# Designing a nanobody against OsmC

A largely helical site on osmotically inducible protein OsmC, from Gammaproteobacteria, poses a chemical problem: acidic and basic side chains sit among aromatic and aliphatic ones. A binder must cover nonpolar surface while finding partners for the charges it buries.

Target: MANKEFNLKLNASYKDDKNTIDALSILVKTDNGWEDLNLDIRSPGFLLFINGLFSCQHLYMRINSAECGVILESSEGELNITTNDNWEIQSAKINFTAKIKSGTLSESNLTYIIERMKHCPVSSNLPKHINLQNRVSFI

Starting nanobody: EVQLVESGGGLVQAGGSLRLFCAASGFTSDDYLYAWLRQAPGKRREWVALIRDDGKTYYADSVKDRFTISRDNAKNTVSLQMNSLKPEDTAIYFCARDEGDPGRLWGQGTQVTVSS

Predicted starting complex, target first:
């Protein structure tokens, strides 16, 4: 296969009006299916890199939602990255589905959340040719 | 030690104008995203205006077309021009700068009071 695939899943629940994480599960796709993500200095560097991107996007999604008064019950996230054989990223997608507990999502609030997510430190330091496609759906 | 210091708040009549300033101390970077937020008594802090590192600006619905955020990277300052002020604009206004994960640097706030 010419392309390499990397897939992470996130499930989170939140516990206050700052969208503080209450419970969290992050899974990585392996040949054995979905397994708990356990990272330390021995982990492959690329896996650490893509988890950093996922973590930064989730942080900015939840805190900026709270700054708009959009209080979350839970969210699900998916990270899907493909590379060629030279480890060059060909596609980078991060999608969240966030369940609102309270508050009203307006067009301006959604714009604020998305623009803050684009300015997260990890995504803002990606090489310019990498187009991270991020999306948040609120239900 | 980096600090944000707001100034320019005060009492103004409805329909009037004010200009708020936010000065950042410390090393210079054009990469910072700045925002103005405000908090009225008994209400949550809400965003007002956002300015990106590339200069693009965004505004909350309640202030669009009345407020203008701008930055002067040479002076490390951000300002908020507030026109056509209304009593509901009365609040403490905060300047904020992203410091990375998860931090955000906040100023102490400056009071704006709009009388009818």
């Amino acid at each position: 296969m010419a392309n390499k695939e990397f897939n992470l899943k996130l499930n989170a629940s939140y516990k206050d009006d700052k969208n503080t994480i209450d419970a969290l599960s992050i899974l990585v796709k392996t040949d054995n299916g979905w397994e708990d993500l356990n990272l330390d200095i021995r982990s492959p560097g690329f896996l650490l890199f893509i988890n950093g991107l996922f973590s930064c996007q989730h942080l900015y999604m939840r805190i900026n939602s709270a700054e708009c008064g959009v209080i979350l019950e839970s969210s699900e996230g998916e990270l899907n990255i493909t590379t060629n054989d030279n480890w060059e990223i060909q596609s980078a997608k991060i999608n969240f589905t966030a369940k609102i507990k309270s508050g009203t999502l307006s067009e301006s609030n959604l714009t604020y959340i998305i623009e803050r997510m684009k300015h997260c430190p990890v995504s803002s330091n990606l090489p310019k040719h990498i187009n991270l496609q991020n999306r948040v759906s609120f239900i | 030690e980096v600090q944000l210091v707001e100034s320019g708040g005060g009492l103004v009549q409805a329909g009037g104008s004010l200009r708020l300033f936010c000065a950042a101390s410390g090393f210079t970077s054009d990469d910072y995203l700045y925002a103005w937020l405000r908090q009225a008594p008994g209400k949550r802090r809400e965003w007002v205006a956002l300015i990106r590192d590339d200069g693009k600006t965004y505004y909350a619905d309640s202030v669009k077309d009345r407020f203008t955020i701008s930055r002067d990277n040479a002076k490390n300052t951000v300002s908020l021009q507030m026109n056509s002020l209304k009593p509901e604009d009365t609040a403490i206004y905060f300047c904020a700068r992203d410091e990375g994960d998860p931090g955000r640097l906040w100023g102490q706030g400056t009071q704006v009071t709009v009388s009818s």

All structures and effects described here are computed, not measured. Numbering is sequential along each chain rather than by an antibody scheme. Substitutions are always in the nanobody, and each variant is compared with the template, the best design so far.

The starting binder forms salt bridges from R52, D98 and R104 to target E115, R116 and E67, respectively. Its W47 and L50 rest against target Y112.

## Variant 1

Problem: What does E99->A do in CDR3?

Solution: It is predicted to be beneficial and enters the template. Neither residue touches the target consistently, so contacts do not explain the gain.

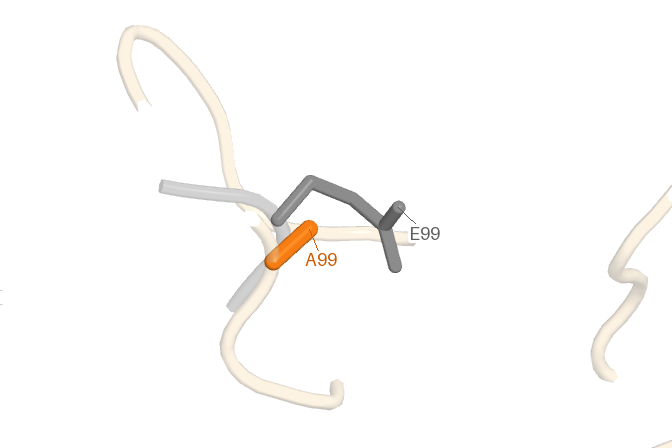
E99->A, with the old side chain gray and the new one orange; target residues, blue in close-ups, are too distant to appear. The close-ups each come from a single predicted structure, whose polar contacts are dashed; some don't hold up in repeat predictions, and the text doesn't count them.

## Variant 2

Problem: How does L33->Y + R52->S + Y58->H + D98->W, spanning all three CDRs, fare?

Solution: The set is predicted to be strongly deleterious, and no reliable binding arrangement emerges. In the template, L33 lies against target H119, R52 and Y58 engage target E115, and D98 pairs with target R116. Removing two salt bridges together may be costly, but no substitution is isolated.

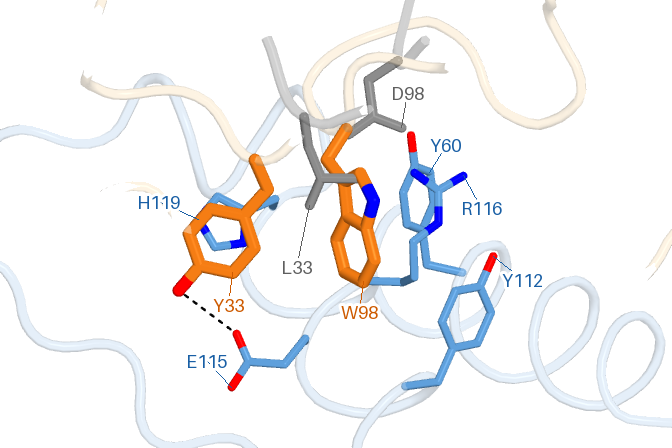
D98->W and L33->Y with target Y60, Y112, E115, R116 and H119.

## Variant 3

Problem: What happens with R52->Y alone, in CDR2?

Solution: A strongly deleterious effect is predicted, with the binder's placement uncertain. R52 pairs with target E115 and lies against target H119. Tyrosine is uncharged, so losing the ion pair is a plausible cause.

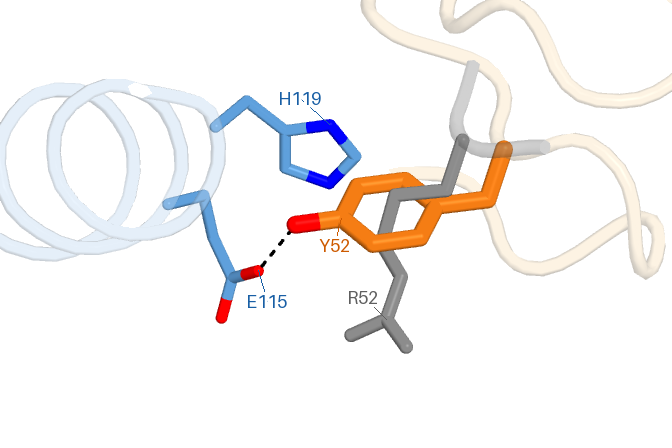
R52->Y with target E115 and H119.

## Variant 4

Problem: What follows from L50->F + Y58->R + Y59->F in CDR2, with R104->F in CDR3?

Solution: This too is predicted to be strongly deleterious, leaving no dependable model of the complex. The set alters L50 against target Y112, Y58 against target T111 and E115, and Y59, which only grazes the target. It also removes R104's salt bridge to target E67. Their effects cannot be separated.

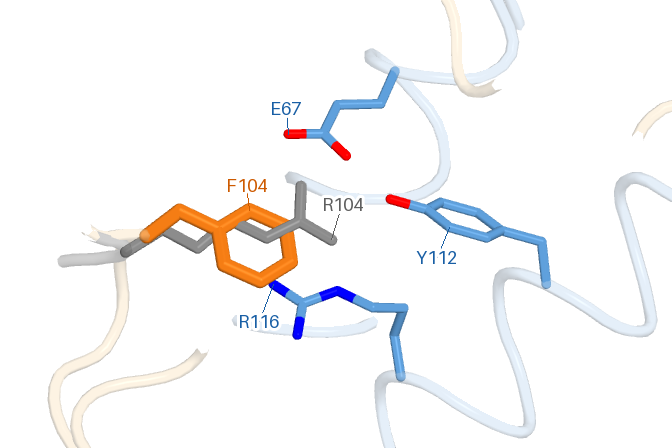
R104->F, overlaid on the template's pose, with target E67, Y112 and R116.

## Variant 5

Problem: How does CDR3 respond to D98->P + R104->H?

Solution: The pair is predicted to be beneficial, and both substitutions are kept. P98 trades the salt bridge with target R116 for packing against target H119. R104 pairs with target E67 and hydrogen-bonds to target Y112, but sits near the positive target R116. H104 instead contacts target I63 and E67 and hydrogen-bonds to target N64 and R116. The binder's G103 backbone also gains a hydrogen bond to target Y60.

Relieved repulsion and new contacts may outweigh two lost salt bridges, though neither substitution can be credited alone.

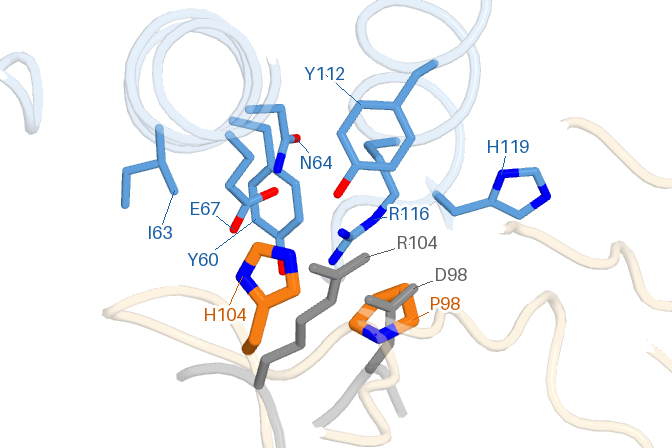
R104->H and D98->P with target Y60, I63, N64, E67, Y112, R116 and H119.

## Variant 6

Problem: What is the effect of A99->E + G103->L in CDR3?

Solution: The prediction is strongly deleterious, with no trustworthy placement. In the template, A99 grazes target Y60 and P121, and the G103 backbone bonds to target Y60. Restoring glutamate reverses an earlier gain, but leucine may also contribute.

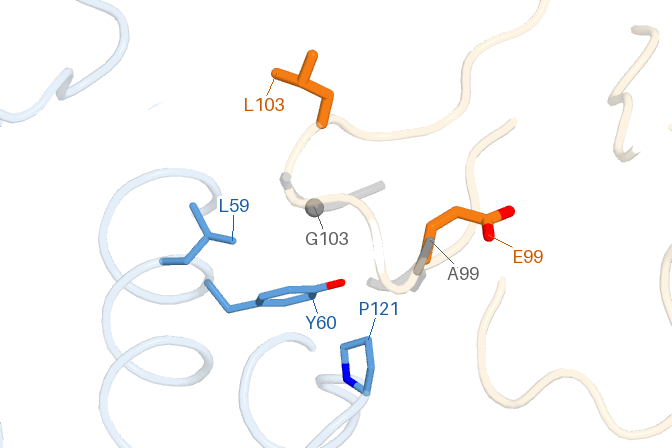
G103->L and A99->E with target L59, Y60 and P121.

## Variant 7

Problem: What comes of A35->G in CDR1 + P102->R in CDR3?

Solution: These are predicted to be strongly deleterious. The binder shifts, G35 loses alanine's faint contact with target R116, and R102 settles against target I63, which proline only brushes. Binder Y32 gains a hydrogen bond to target R116, and W47 and L50 make new contacts with target S108. However, L33 leaves target H119, while L37 and the W47 backbone leave target E67. The new arrangement apparently fails to repay those losses.

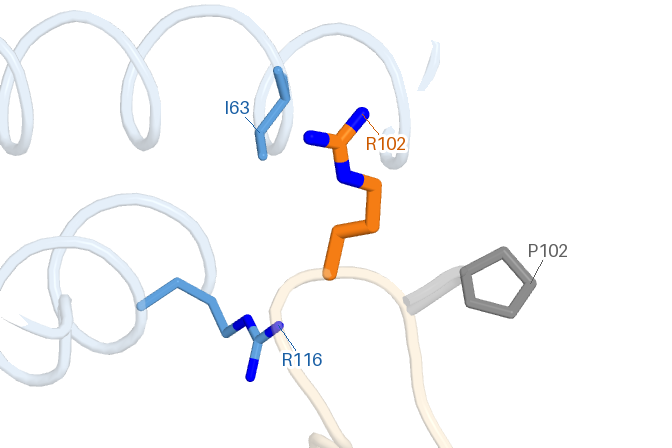
P102->R with target I63 and R116, the template overlaid on the new pose.

## Variant 8

Problem: What does L50->H do by itself in CDR2?

Solution: It is predicted to be strongly deleterious, and the binder finds no convincing position. Leucine offers a nonpolar surface to target Y112, which a flat, polar imidazole probably matches poorly.

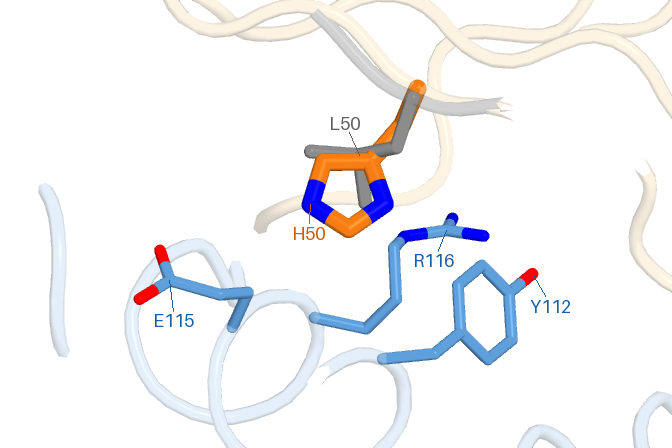
L50->H, overlaid on the template's pose, with target Y112, E115 and R116.

## Variant 9

Problem: How does L50->G + Y58->E in CDR2 compare?

Solution: Again the predicted effect is strongly deleterious, with the pose unresolved. Glycine removes the side chain facing target Y112, and glutamate replaces a ring lying against target T111 and E115. Lost packing or repulsion between acids could be responsible.

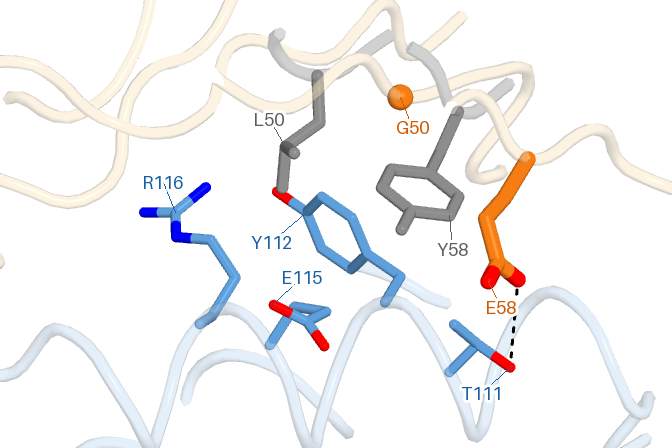
Y58->E and L50->G with target T111, Y112, E115 and R116.

## Variant 10

Problem: What results from R52->H in CDR2, with P98->D + P102->Y + H104->R in CDR3?

Solution: The combination is predicted to be strongly deleterious. H52 hydrogen-bonds to target E115 and H119 but forms no salt bridge, and Y102 makes no lasting contact. D98 and R104 recover their original salt bridges, yet R104 again neighbors target R116, and the G103 backbone bond to target Y60 disappears. Restoring ion pairs evidently does not guarantee improvement.

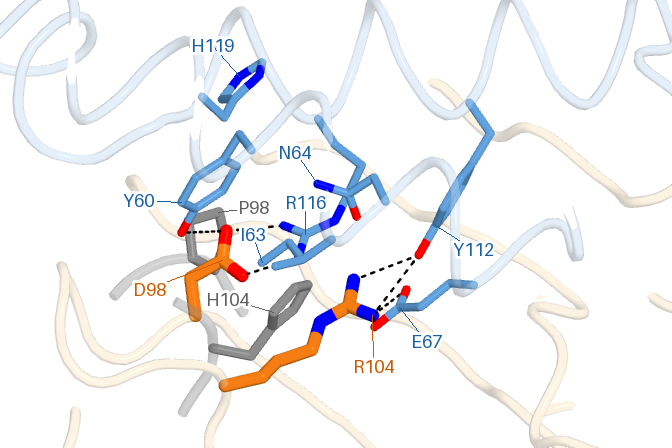
H104->R and P98->D with target Y60, I63, N64, E67, Y112, R116 and H119.

## Variant 11

Problem: What about L50->P + Y58->H in CDR2?

Solution: A strongly deleterious result is predicted, without a credible docking arrangement. Both substitutions alter residues covering the target helix at T111, Y112 and E115. Proline may also distort the binder's strand.

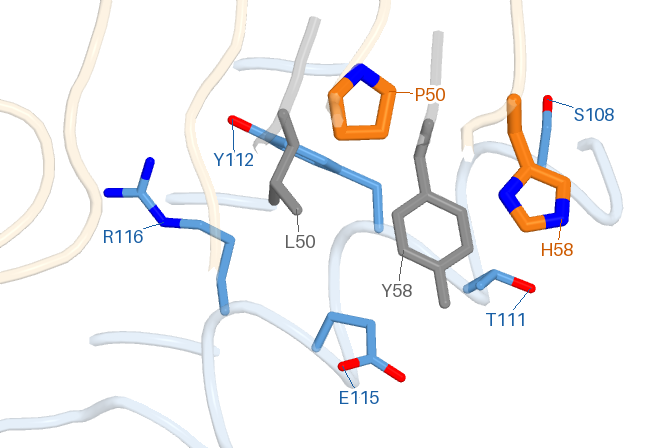
Y58->H and L50->P with target S108, T111, Y112, E115 and R116.

## Variant 12

Problem: How does R52->K + G55->E + Y58->F in CDR2, with G103->I in CDR3, fare?

Solution: It is predicted to be strongly beneficial, and all four substitutions join the template. K52 preserves the salt bridge to target E115. F58 keeps contact with target T111 but not E115, and position 55 still makes no persistent contact.

I103 adds packing against target L59, Y60 and I63, while its backbone hydrogen-bonds to target Y60 and R116. Binder framework R45 also gains a salt bridge to target E67. Covering the hydrophobic patch is an attractive explanation, although this variant does not isolate it.

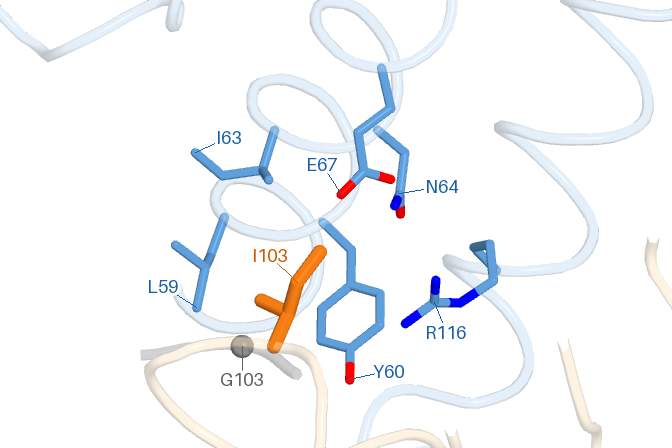
G103->I with target L59, Y60, I63, N64, E67 and R116.

## Variant 13

Problem: What follows from K52->L + F58->L + Y59->F in CDR2, with A99->T in CDR3?

Solution: The set is predicted to be strongly deleterious. L52 touches target H119 but cannot form lysine's salt bridge with target E115. L58 contacts target T111 and Y112, while positions 59 and 99 keep their contacts. Binder Y32 and P102 gain packing, but W47 loses its hold on target E67 and C68, and D61 its bond to target S106. The missing charge and loosened framework may both matter.

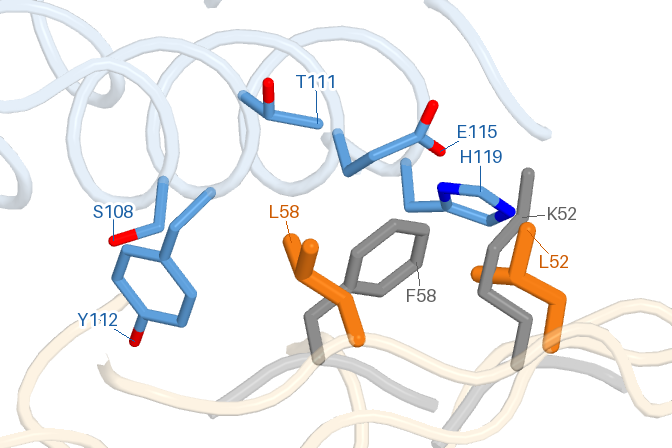
F58->L and K52->L with target S108, T111, Y112, E115 and H119.

## Variant 14

Problem: What does D101->I + I103->W do in CDR3?

Solution: Its predicted effect is strongly deleterious. I101 loses aspartate's slight contact with target L59. W103 merely brushes target I63, giving up isoleucine's packing and backbone bonds. Although binder P102 gains contact with target L59, R45 loses its salt bridge to target E67. Tryptophan may be too bulky here.

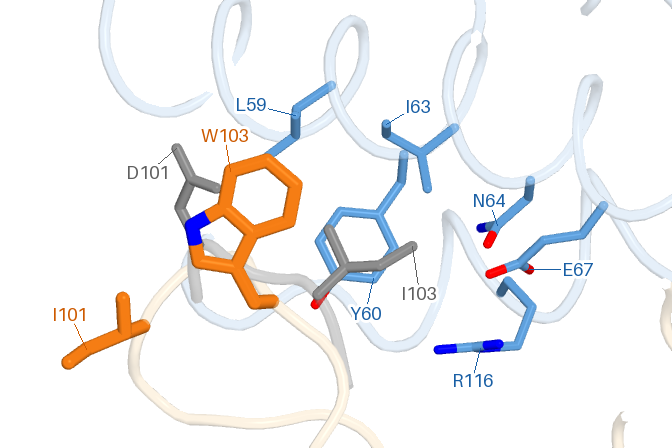
I103->W and D101->I with target L59, Y60, I63, N64, E67 and R116.

## Variant 15

Problem: What happens with F58->N in CDR2 + G100->E in CDR3?

Solution: The pair is predicted to be deleterious. N58 retains contact with target T111 and adds a hydrogen bond to the target S108 backbone. E100, like glycine, only skims the surface. Binder R45 and H104 lose packing against target E67, which may offset the new bond.

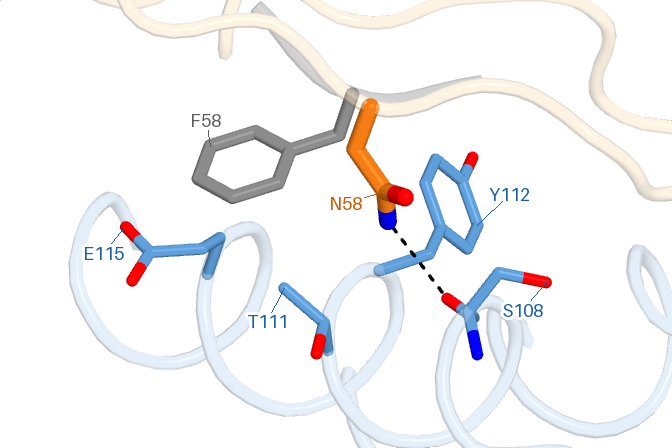
F58->N with target S108, T111, Y112 and E115.

## Variant 16

Problem: How does K52->R + F58->Y in CDR2, with G100->T + I103->L in CDR3, compare?

Solution: These are predicted to be strongly deleterious. R52 keeps the salt bridge to target E115, Y58 contacts target T111 and E115, and T100 grazes target P121. L103 holds none of isoleucine's contacts, and binder R45 and H104 lose packing against target E67. Side-chain branching at 103 may matter, though the accompanying substitutions prevent a firm conclusion.

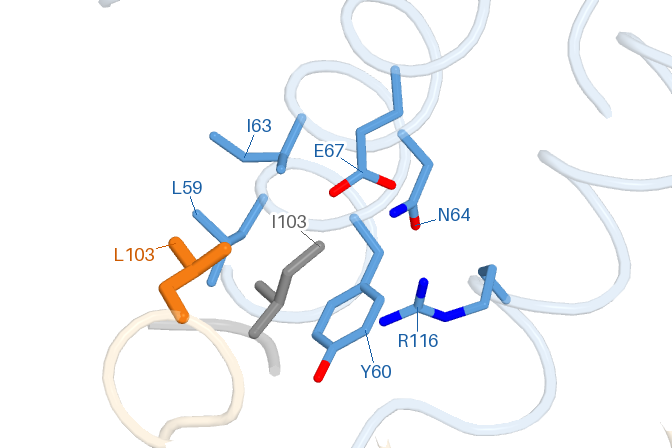
I103->L with target L59, Y60, I63, N64, E67 and R116.

## What this target wants from a binder

The best design is variant 12, whose modelled interface is confident and far better than the start. It carries R52->K + G55->E + Y58->F + D98->P + E99->A + G103->I + R104->H.

Final nanobody: EVQLVESGGGLVQAGGSLRLFCAASGFTSDDYLYAWLRQAPGKRREWVALIKDDEKTFYADSVKDRFTISRDNAKNTVSLQMNSLKPEDTAIYFCARPAGDPIHLWGQGTQVTVSS

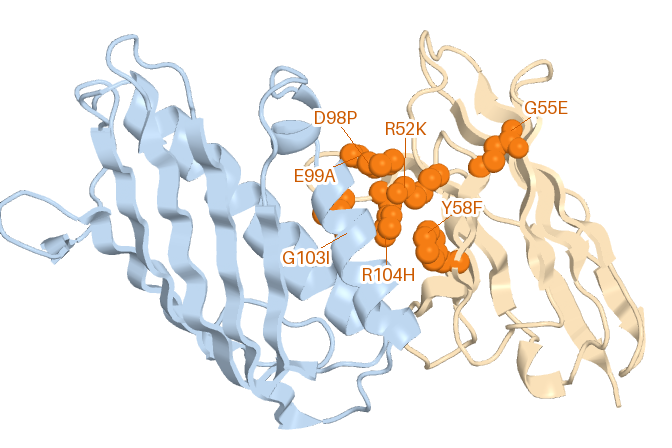
The final complex, with the target pale blue, the binder pale orange and substituted side chains as orange spheres.

In CDR2, the predictions favor leucine at 50 against target Y112, a positive residue at 52 for target E115, and an aromatic ring at 58 over target T111.

In CDR3, they favor proline at 98 against target H119, alanine at 99, isoleucine at 103 on target L59, Y60 and I63, and histidine at 104 bonding to target E67 and R116. Of these, only alanine is tested alone.

The modelled interface also relies on binder L33 against target R116 and H119, and on the framework: L37, R45 and W47 at target E67, W47 at target Y112, and D61 at target S106 and S108.

The predictions argue against replacing L50, removing the positive charge at 52, or placing arginine at 104 beside target R116. Leucine and tryptophan at 103 appear only in poorer variants, as does any loosening of the framework's contacts with target E67.